# Reshaping a minibinder against a ricin B lectin domain

The target was a ricin B lectin domain-containing protein from Lachnoanaerobaculum gingivalis: MIKPSFSSIGVSLSSASEISNGEYFFENAAGGVLTIDDYTGNGANVNITDISGLYRQMWRIEKLSDNSFKLTSMHTGKGVNVSGDGAVARENNRNVWAWEYVNDGTANWYIISDGDGWYRLICKYSGKALSVTSDENVVQRNYDSGKDQKWRIKSKASWDTEQQSQKTQEIQMGIIHIIHR

The starting binder had 73 residues: LDPNEVFNDEDLKILKKLAEFFKKLKKALKDGEDPKEARKKAIKDAEKYMRKHANNAKHAKILVAFPRAVDAV

Co-folded model of the target and the binder:
């Protein structure tokens, strides 16, 4: 059995360890954010949508003792899970969907800094990278440094602060426009 | 489900298997078994099968639709 190591991935473990437990959006460099379909049961698909602040776009991370992360939906509590089992769950292009969390490695992700604020998410079980297809579905695939395999991690708190600041600026600009008349 | 969707042999195998679970449910209901437990079992059987065999967004949509079909019986 071959497992990836942090040194073979070419990023510092100290960079990976700087992500605290909490609630986040995962923005893909090809556009959009990691999103669970609006279904609470097992098998809800995971895909990419434009960020809008929905709970279906928000994910809780929890670091485990092996430095991988449990990644669960704030909408349903389901884990981000590679489909299949055994050797099938290690194949390229396996679908990623939402399933009740089981600590068998298929729903555990190493979150590894690539520098410049981008991360790769590596499945513990398969060693493959969380990736986005041309039709905005989410799969695992061998890492090849593609934009679709690069993720930016934005806290919910940071998003909320930015939205409040934008609303304040829009109100102030609207007042200036009215007064300038 | 997309009505223009083309189903390959793997897709049809999945649909056939889910149809078997649906047939077992109908028989259980006809036999007077508890409807809530019979529906729950059909959904669990479908999830167990799909956990192993589903591999794309189309298969995920098939699984998501199954409980609604179960509830309609």

The site combined the target's aromatic Tyr39, Trp97 and Trp99 with polar neighbours such as Asn42, Asn45, Arg94 and Asn95. The binder met it with helix 2, helix 3 and the loop between them. Every structure and binding outcome here was computed, not measured.

## Glu47Tyr + Ala54Gln

The predicted outcome of Glu47Tyr + Ala54Gln was a large loss of affinity. The binder's Glu47, in helix 2, had hydrogen-bonded to the target's Asn42 and rested against Trp99. Its loop residue Ala54 had touched the target's Trp97 and made a backbone hydrogen bond to Arg94. Both replacements added bulk, but the mutant had no reliable placement to examine.

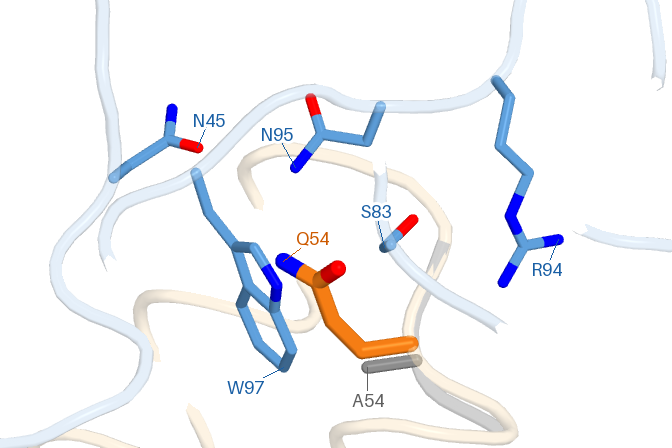
Ala54Gln near the target's Arg94 and Trp97, with the old side chain gray, the new one orange and target residues blue. Each close-up shows one of several predicted models, with close polar atoms joined by dashes; the text counts only contacts that most of the models share.

## Glu47Asp + Leu63Val

Introducing Glu47Asp + Leu63Val sharply decreased predicted affinity. The binder's Leu63, in helix 3, had lain against the target's Trp97 and Trp99. Both new side chains were shorter and may have fallen short of their partners, although no dependable complex emerged.

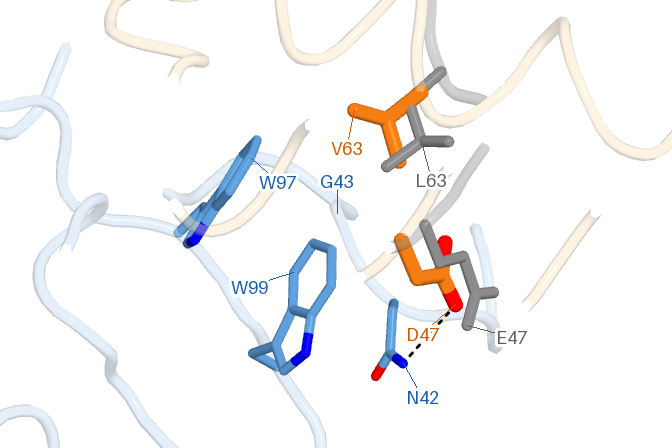
Glu47Asp + Leu63Val with the target's Asn42, Trp97 and Trp99.

## Asn55Gly

The Asn55Gly mutant roughly kept its predicted affinity and was not carried forward. Glycine gave up this loop position's contacts with the target's Arg94 but still bonded to Asn95, backbone to backbone. The binder's Arg51 meanwhile traded side-chain hydrogen bonds to the target's Val82 and Gly84 backbone for a salt bridge with Asp104, which may have compensated.

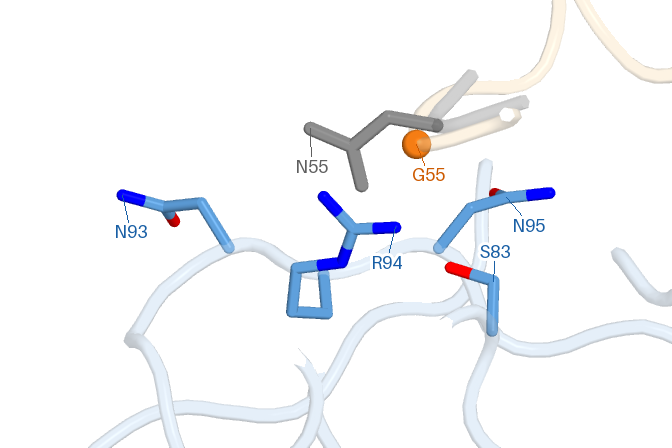
Asn55Gly beside the target's Arg94 and Asn95.

## Glu47Lys + Ala60Asn

In the Glu47Lys + Ala60Asn mutant, the modelled hold on the target was much weaker, and the binder's position was uncertain. Lysine reversed the charge facing the target's Asn42. Asparagine enlarged a helix 3 residue that had nestled against the target's Asn45 and Trp97. Either could have been responsible.

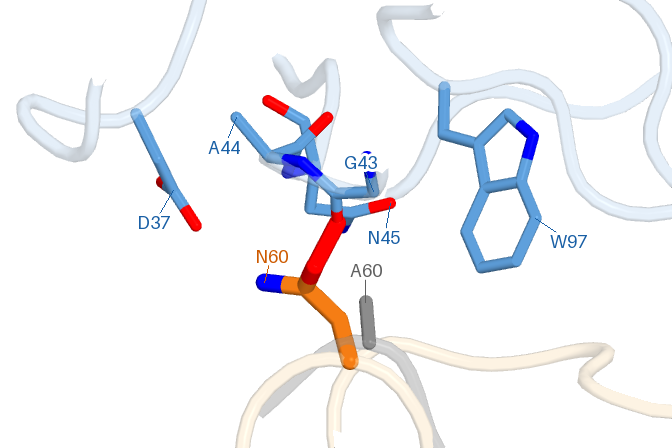
Ala60Asn near the target's Asn45 and Trp97.

## Arg51Tyr + Ala57Gln

Against the running best, Arg51Tyr + Ala57Gln was predicted to be weaker. In helix 2, tyrosine kept the Trp99 contact and the backbone bond to Gly84, but exchanged arginine's side-chain bonds to the target's Val82, Gly84 and Thr106 for one to Asn81. In helix 3, Gln57 pressed against the target's Asn45 and Asn137, which alanine had only grazed. The new contacts apparently did not make up for what was lost.

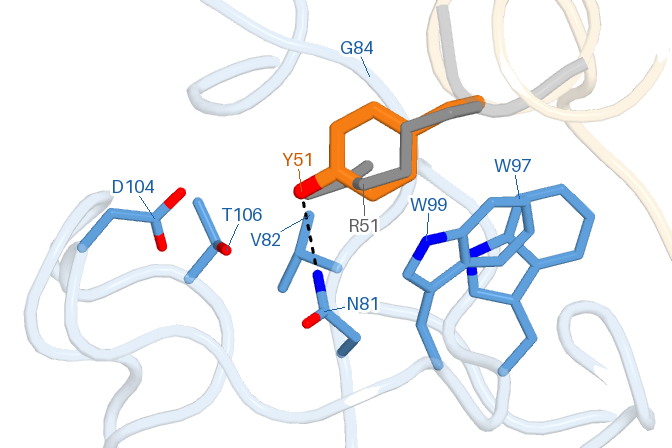
Arg51Tyr among the target's Asn81, Gly84, Trp99 and Thr106.

## Ala54Gln + Leu63Met

With Ala54Gln + Leu63Met in place, the binder was predicted to fall far behind the running best. Both positions had touched the target's Trp97, and the mutant found no convincing fit. Methionine preserved leucine's hydrophobic character, so crowding by glutamine seemed plausible, though the two effects were not separated.

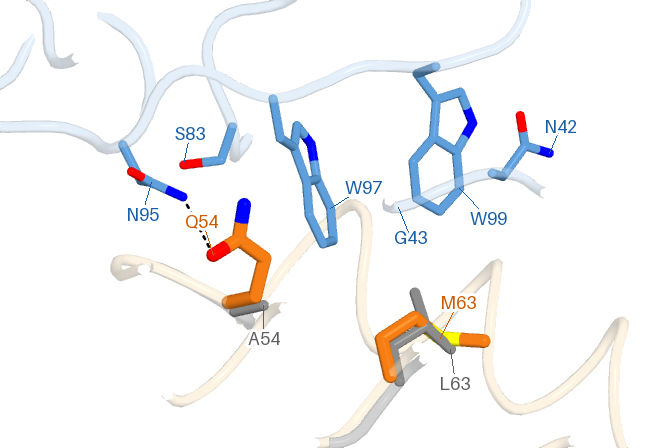
Ala54Gln + Leu63Met around the target's Trp97 and Trp99.

## Arg51Ala

Arg51Ala brought a large predicted loss of affinity. Alanine retained the backbone bond to the target's Gly84 and some contact with Trp99, but lost the side-chain hydrogen bonds. This suggested that arginine's reach or positive charge mattered here, near the target's acidic Asp104.

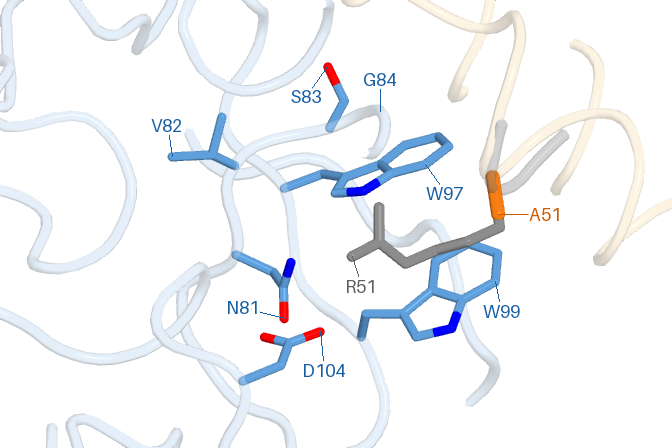
Arg51Ala with the target's Gly84, Trp99 and Asp104.

## Val64Pro

Introducing Val64Pro greatly reduced computed affinity. Proline still touched the target's Tyr39, as valine had, but the binder's Leu63 left Trp97, and Arg51 swapped its side-chain bonds to the Val82 and Gly84 backbone for a salt bridge with Asp104. Proline lacks the amide hydrogen that helices rely on, so it may have distorted helix 3.

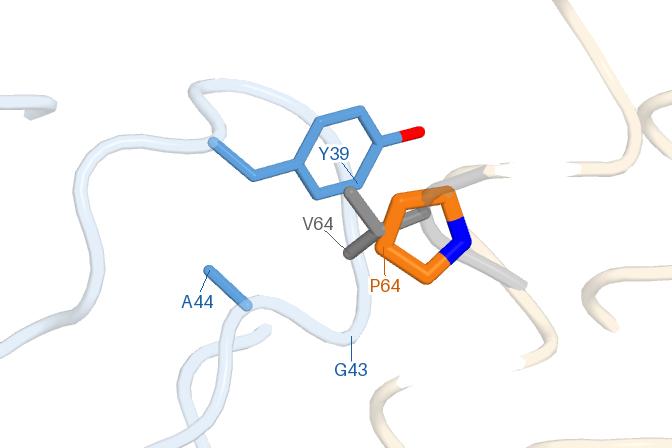
Val64Pro next to the target's Tyr39.

## Ala54Val

The Ala54Val mutant lost much of its predicted affinity and could not be placed with confidence. As a lone replacement, it implicated the binder's position 54 directly. The space between the target's Arg94 and Trp97 probably suited a methyl group but not a branched side chain.

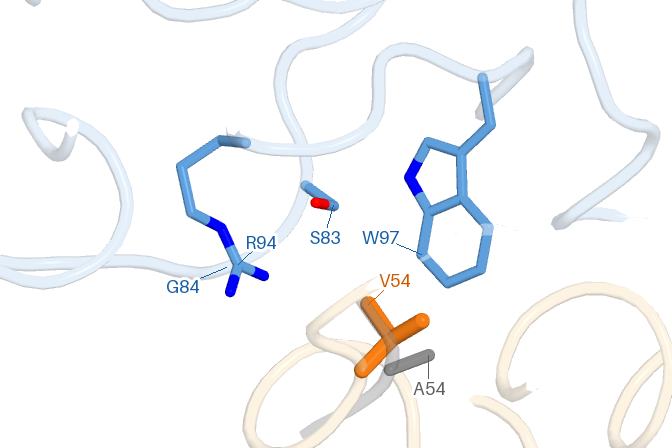
Ala54Val near the target's Ser83, Arg94 and Trp97.

## Glu47Lys + Asn56Asp

In the Glu47Lys + Asn56Asp mutant, the predicted hold was far weaker, with no trustworthy binding geometry. The binder's loop residue Asn56 had only brushed the target's Asn95. Glu47 had more contacts to lose, making it the likelier but unproven cause.

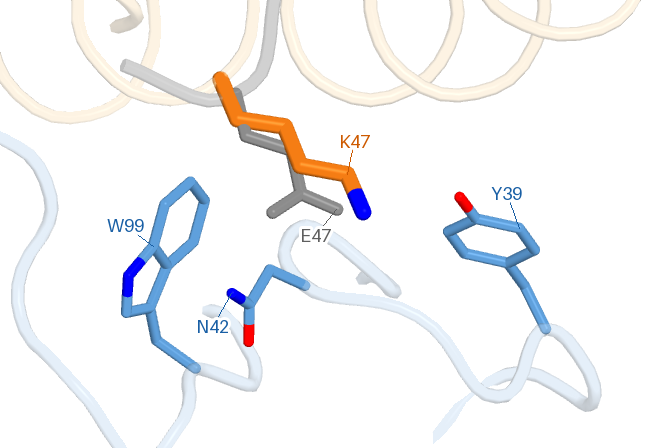
Glu47Lys with the target's Asn42 and Trp99.

## Asn56Ser

Asn56Ser was predicted to be stronger than the running best, and took its place. Serine skimmed the target's Asn95 just as asparagine had, so the contacts did not explain the gain.

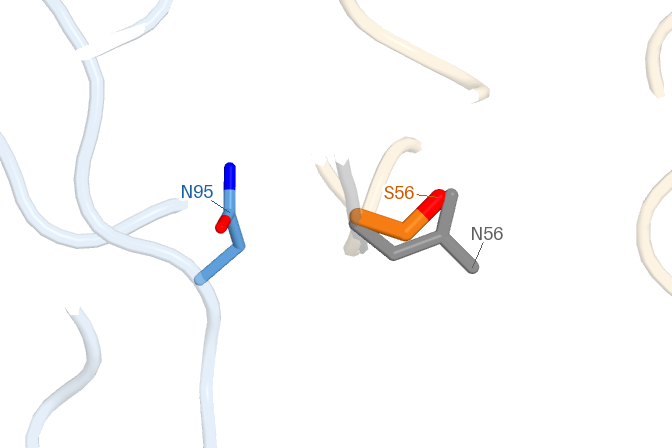
Asn56Ser beside the target's Asn95.

## Glu47Ile

With Glu47Ile added, the binder did far worse than the running best in the prediction. Isoleucine still lay against the target's Trp99 but could not hydrogen-bond to Asn42. The binder's Arg51 also lost its side-chain bonds to the target's Val82, Gly84 and Thr106. Hydrophobic contact alone seemed a poor substitute for glutamate, which may also have steadied Arg51 one helical turn away.

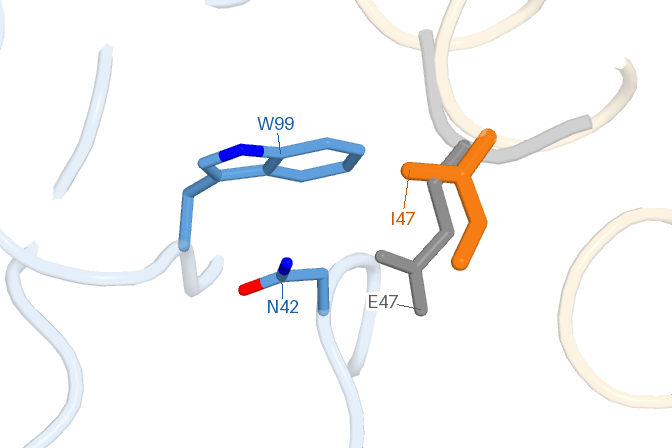
Glu47Ile with the target's Asn42 and Trp99.

## Ala60Ser + Arg68Tyr

The predicted outcome of Ala60Ser + Arg68Tyr was a gain of affinity, and both joined Ser56 in the running best. Serine kept alanine's fit against the target's Asn45 and Trp97 while adding hydrogen bonds to the backbone of Gly43 and Asn45. The binder's Asn55 also gained a bond to the target's Ser83. Neither residue at 68, in helix 3, made lasting target contact. The small hydroxyl therefore offered the readier explanation, but it was never tested alone.

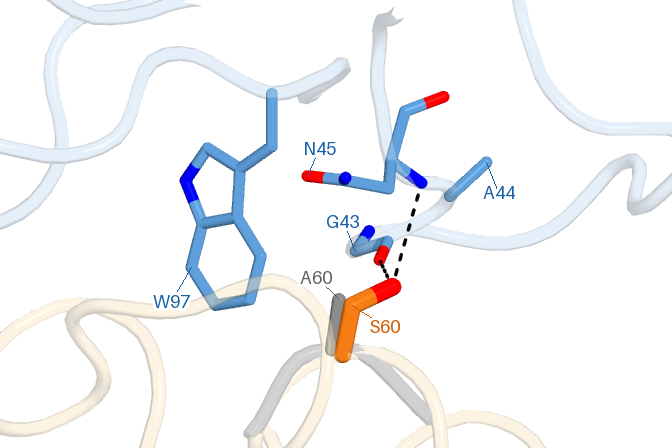
Ala60Ser among the target's Gly43, Asn45 and Trp97.

## Glu47Trp + Leu63His

Introducing Glu47Trp + Leu63His cut predicted affinity steeply and left the binding arrangement unresolved. Tryptophan removed the carboxylate facing the target's Asn42, while histidine put a polar ring where leucine had met Trp97 and Trp99. Either could have spoiled the fit.

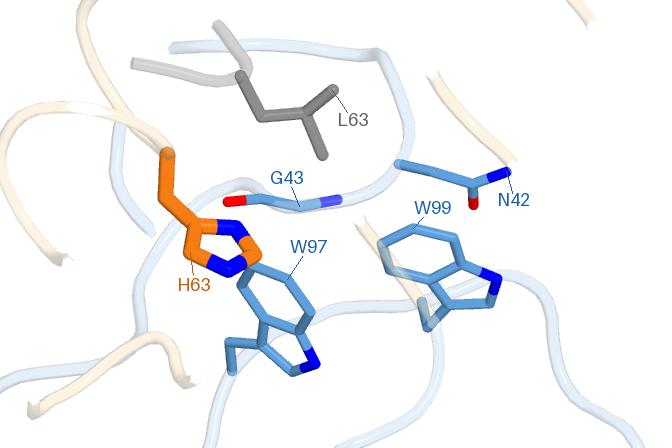
Glu47Trp + Leu63His laid onto the earlier design's pose, showing His63 near the target's Trp97 and Trp99.

## Ala54Leu + Ser60Leu

The Ala54Leu + Ser60Leu mutant lost affinity heavily in the prediction and had no credible docked structure. Both small residues had sat against the target's Trp97, so leucines probably crowded it. Leu60 also lacked the hydroxyl that had reached the target's Gly43 and Asn45 backbone.

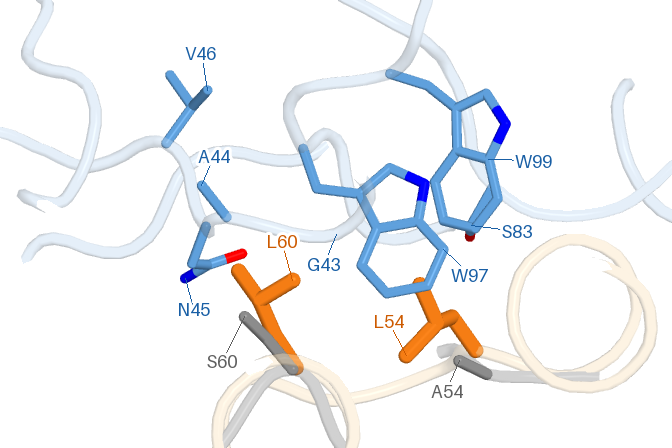
Ala54Leu + Ser60Leu laid onto the earlier design's pose, near the target's Asn45, Ser83 and Trp97.

## Arg51Lys + Pro67Ala

In the Arg51Lys + Pro67Ala mutant, the predicted hold was stronger, and both replacements were kept. Lysine preserved the positive charge, Trp99 contact and Gly84 backbone bond, but none of arginine's side-chain hydrogen bonds. Ala67 settled against the target's Tyr39, which proline had scarcely reached, and the binder's Tyr68 joined it. Elsewhere, the binder's Lys52, Ala54 and Leu63 lost contact with the target's Asp85, Ser83 and Trp97, respectively. Removing proline may have regularized helix 3, but neither replacement could be credited alone.

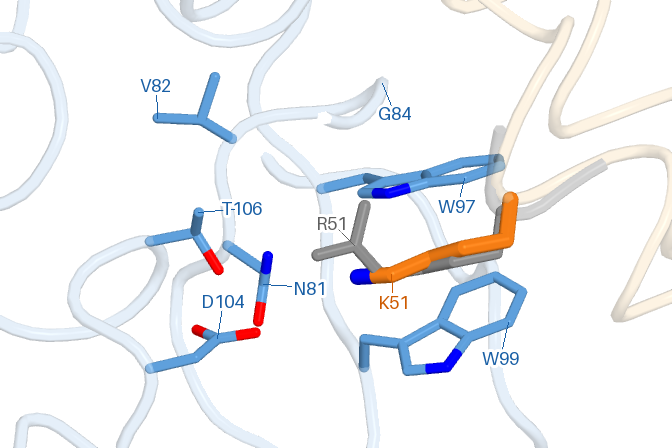
Arg51Lys with the target's Gly84, Trp99 and Asp104.

## What this target wants from a binder

The best design carried Arg51Lys + Asn56Ser + Ala60Ser + Pro67Ala + Arg68Tyr. It had a confidently modelled interface and was predicted to bind far better than the start.

Its sequence was: LDPNEVFNDEDLKILKKLAEFFKKLKKALKDGEDPKEARKKAIKDAEKYMKKHANSAKHSKILVAFAYAVDAV

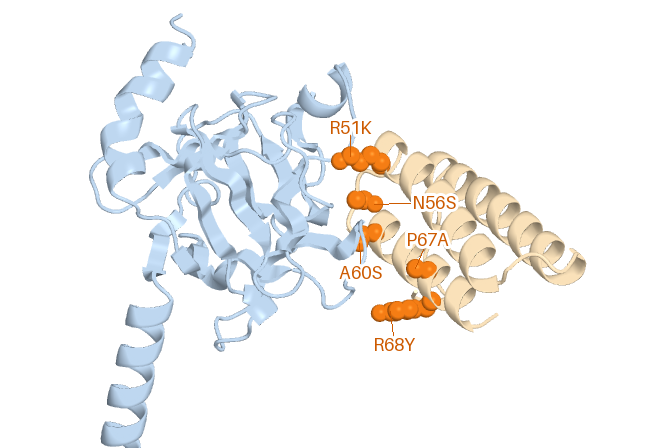
The final complex, with the target pale blue, the binder pale orange and side chains that differ from the start as orange spheres.

The predictions favored small binder residues against the target's Trp97: alanine at 54 and alanine or serine at 60, where a hydroxyl could reach the target's backbone. Over Trp99, they favored glutamate at 47, bonded to Asn42, and a long, positively charged residue at 51. The binder's Val64, Ala67 and Tyr68 supplied hydrophobic cover for the target's Tyr39. In the binder's loop, serine was preferred at 56, while Asn55 bonded to the target's Ser83, Arg94 and Asn95, although glycine had been tolerated there.

The predictions argued against bulk at 54, losing Glu47, alanine at 51 and proline at 64. Mutants with larger residues at 60 or replacements of Leu63 also fared poorly, but each carried another change, so those warnings were less certain.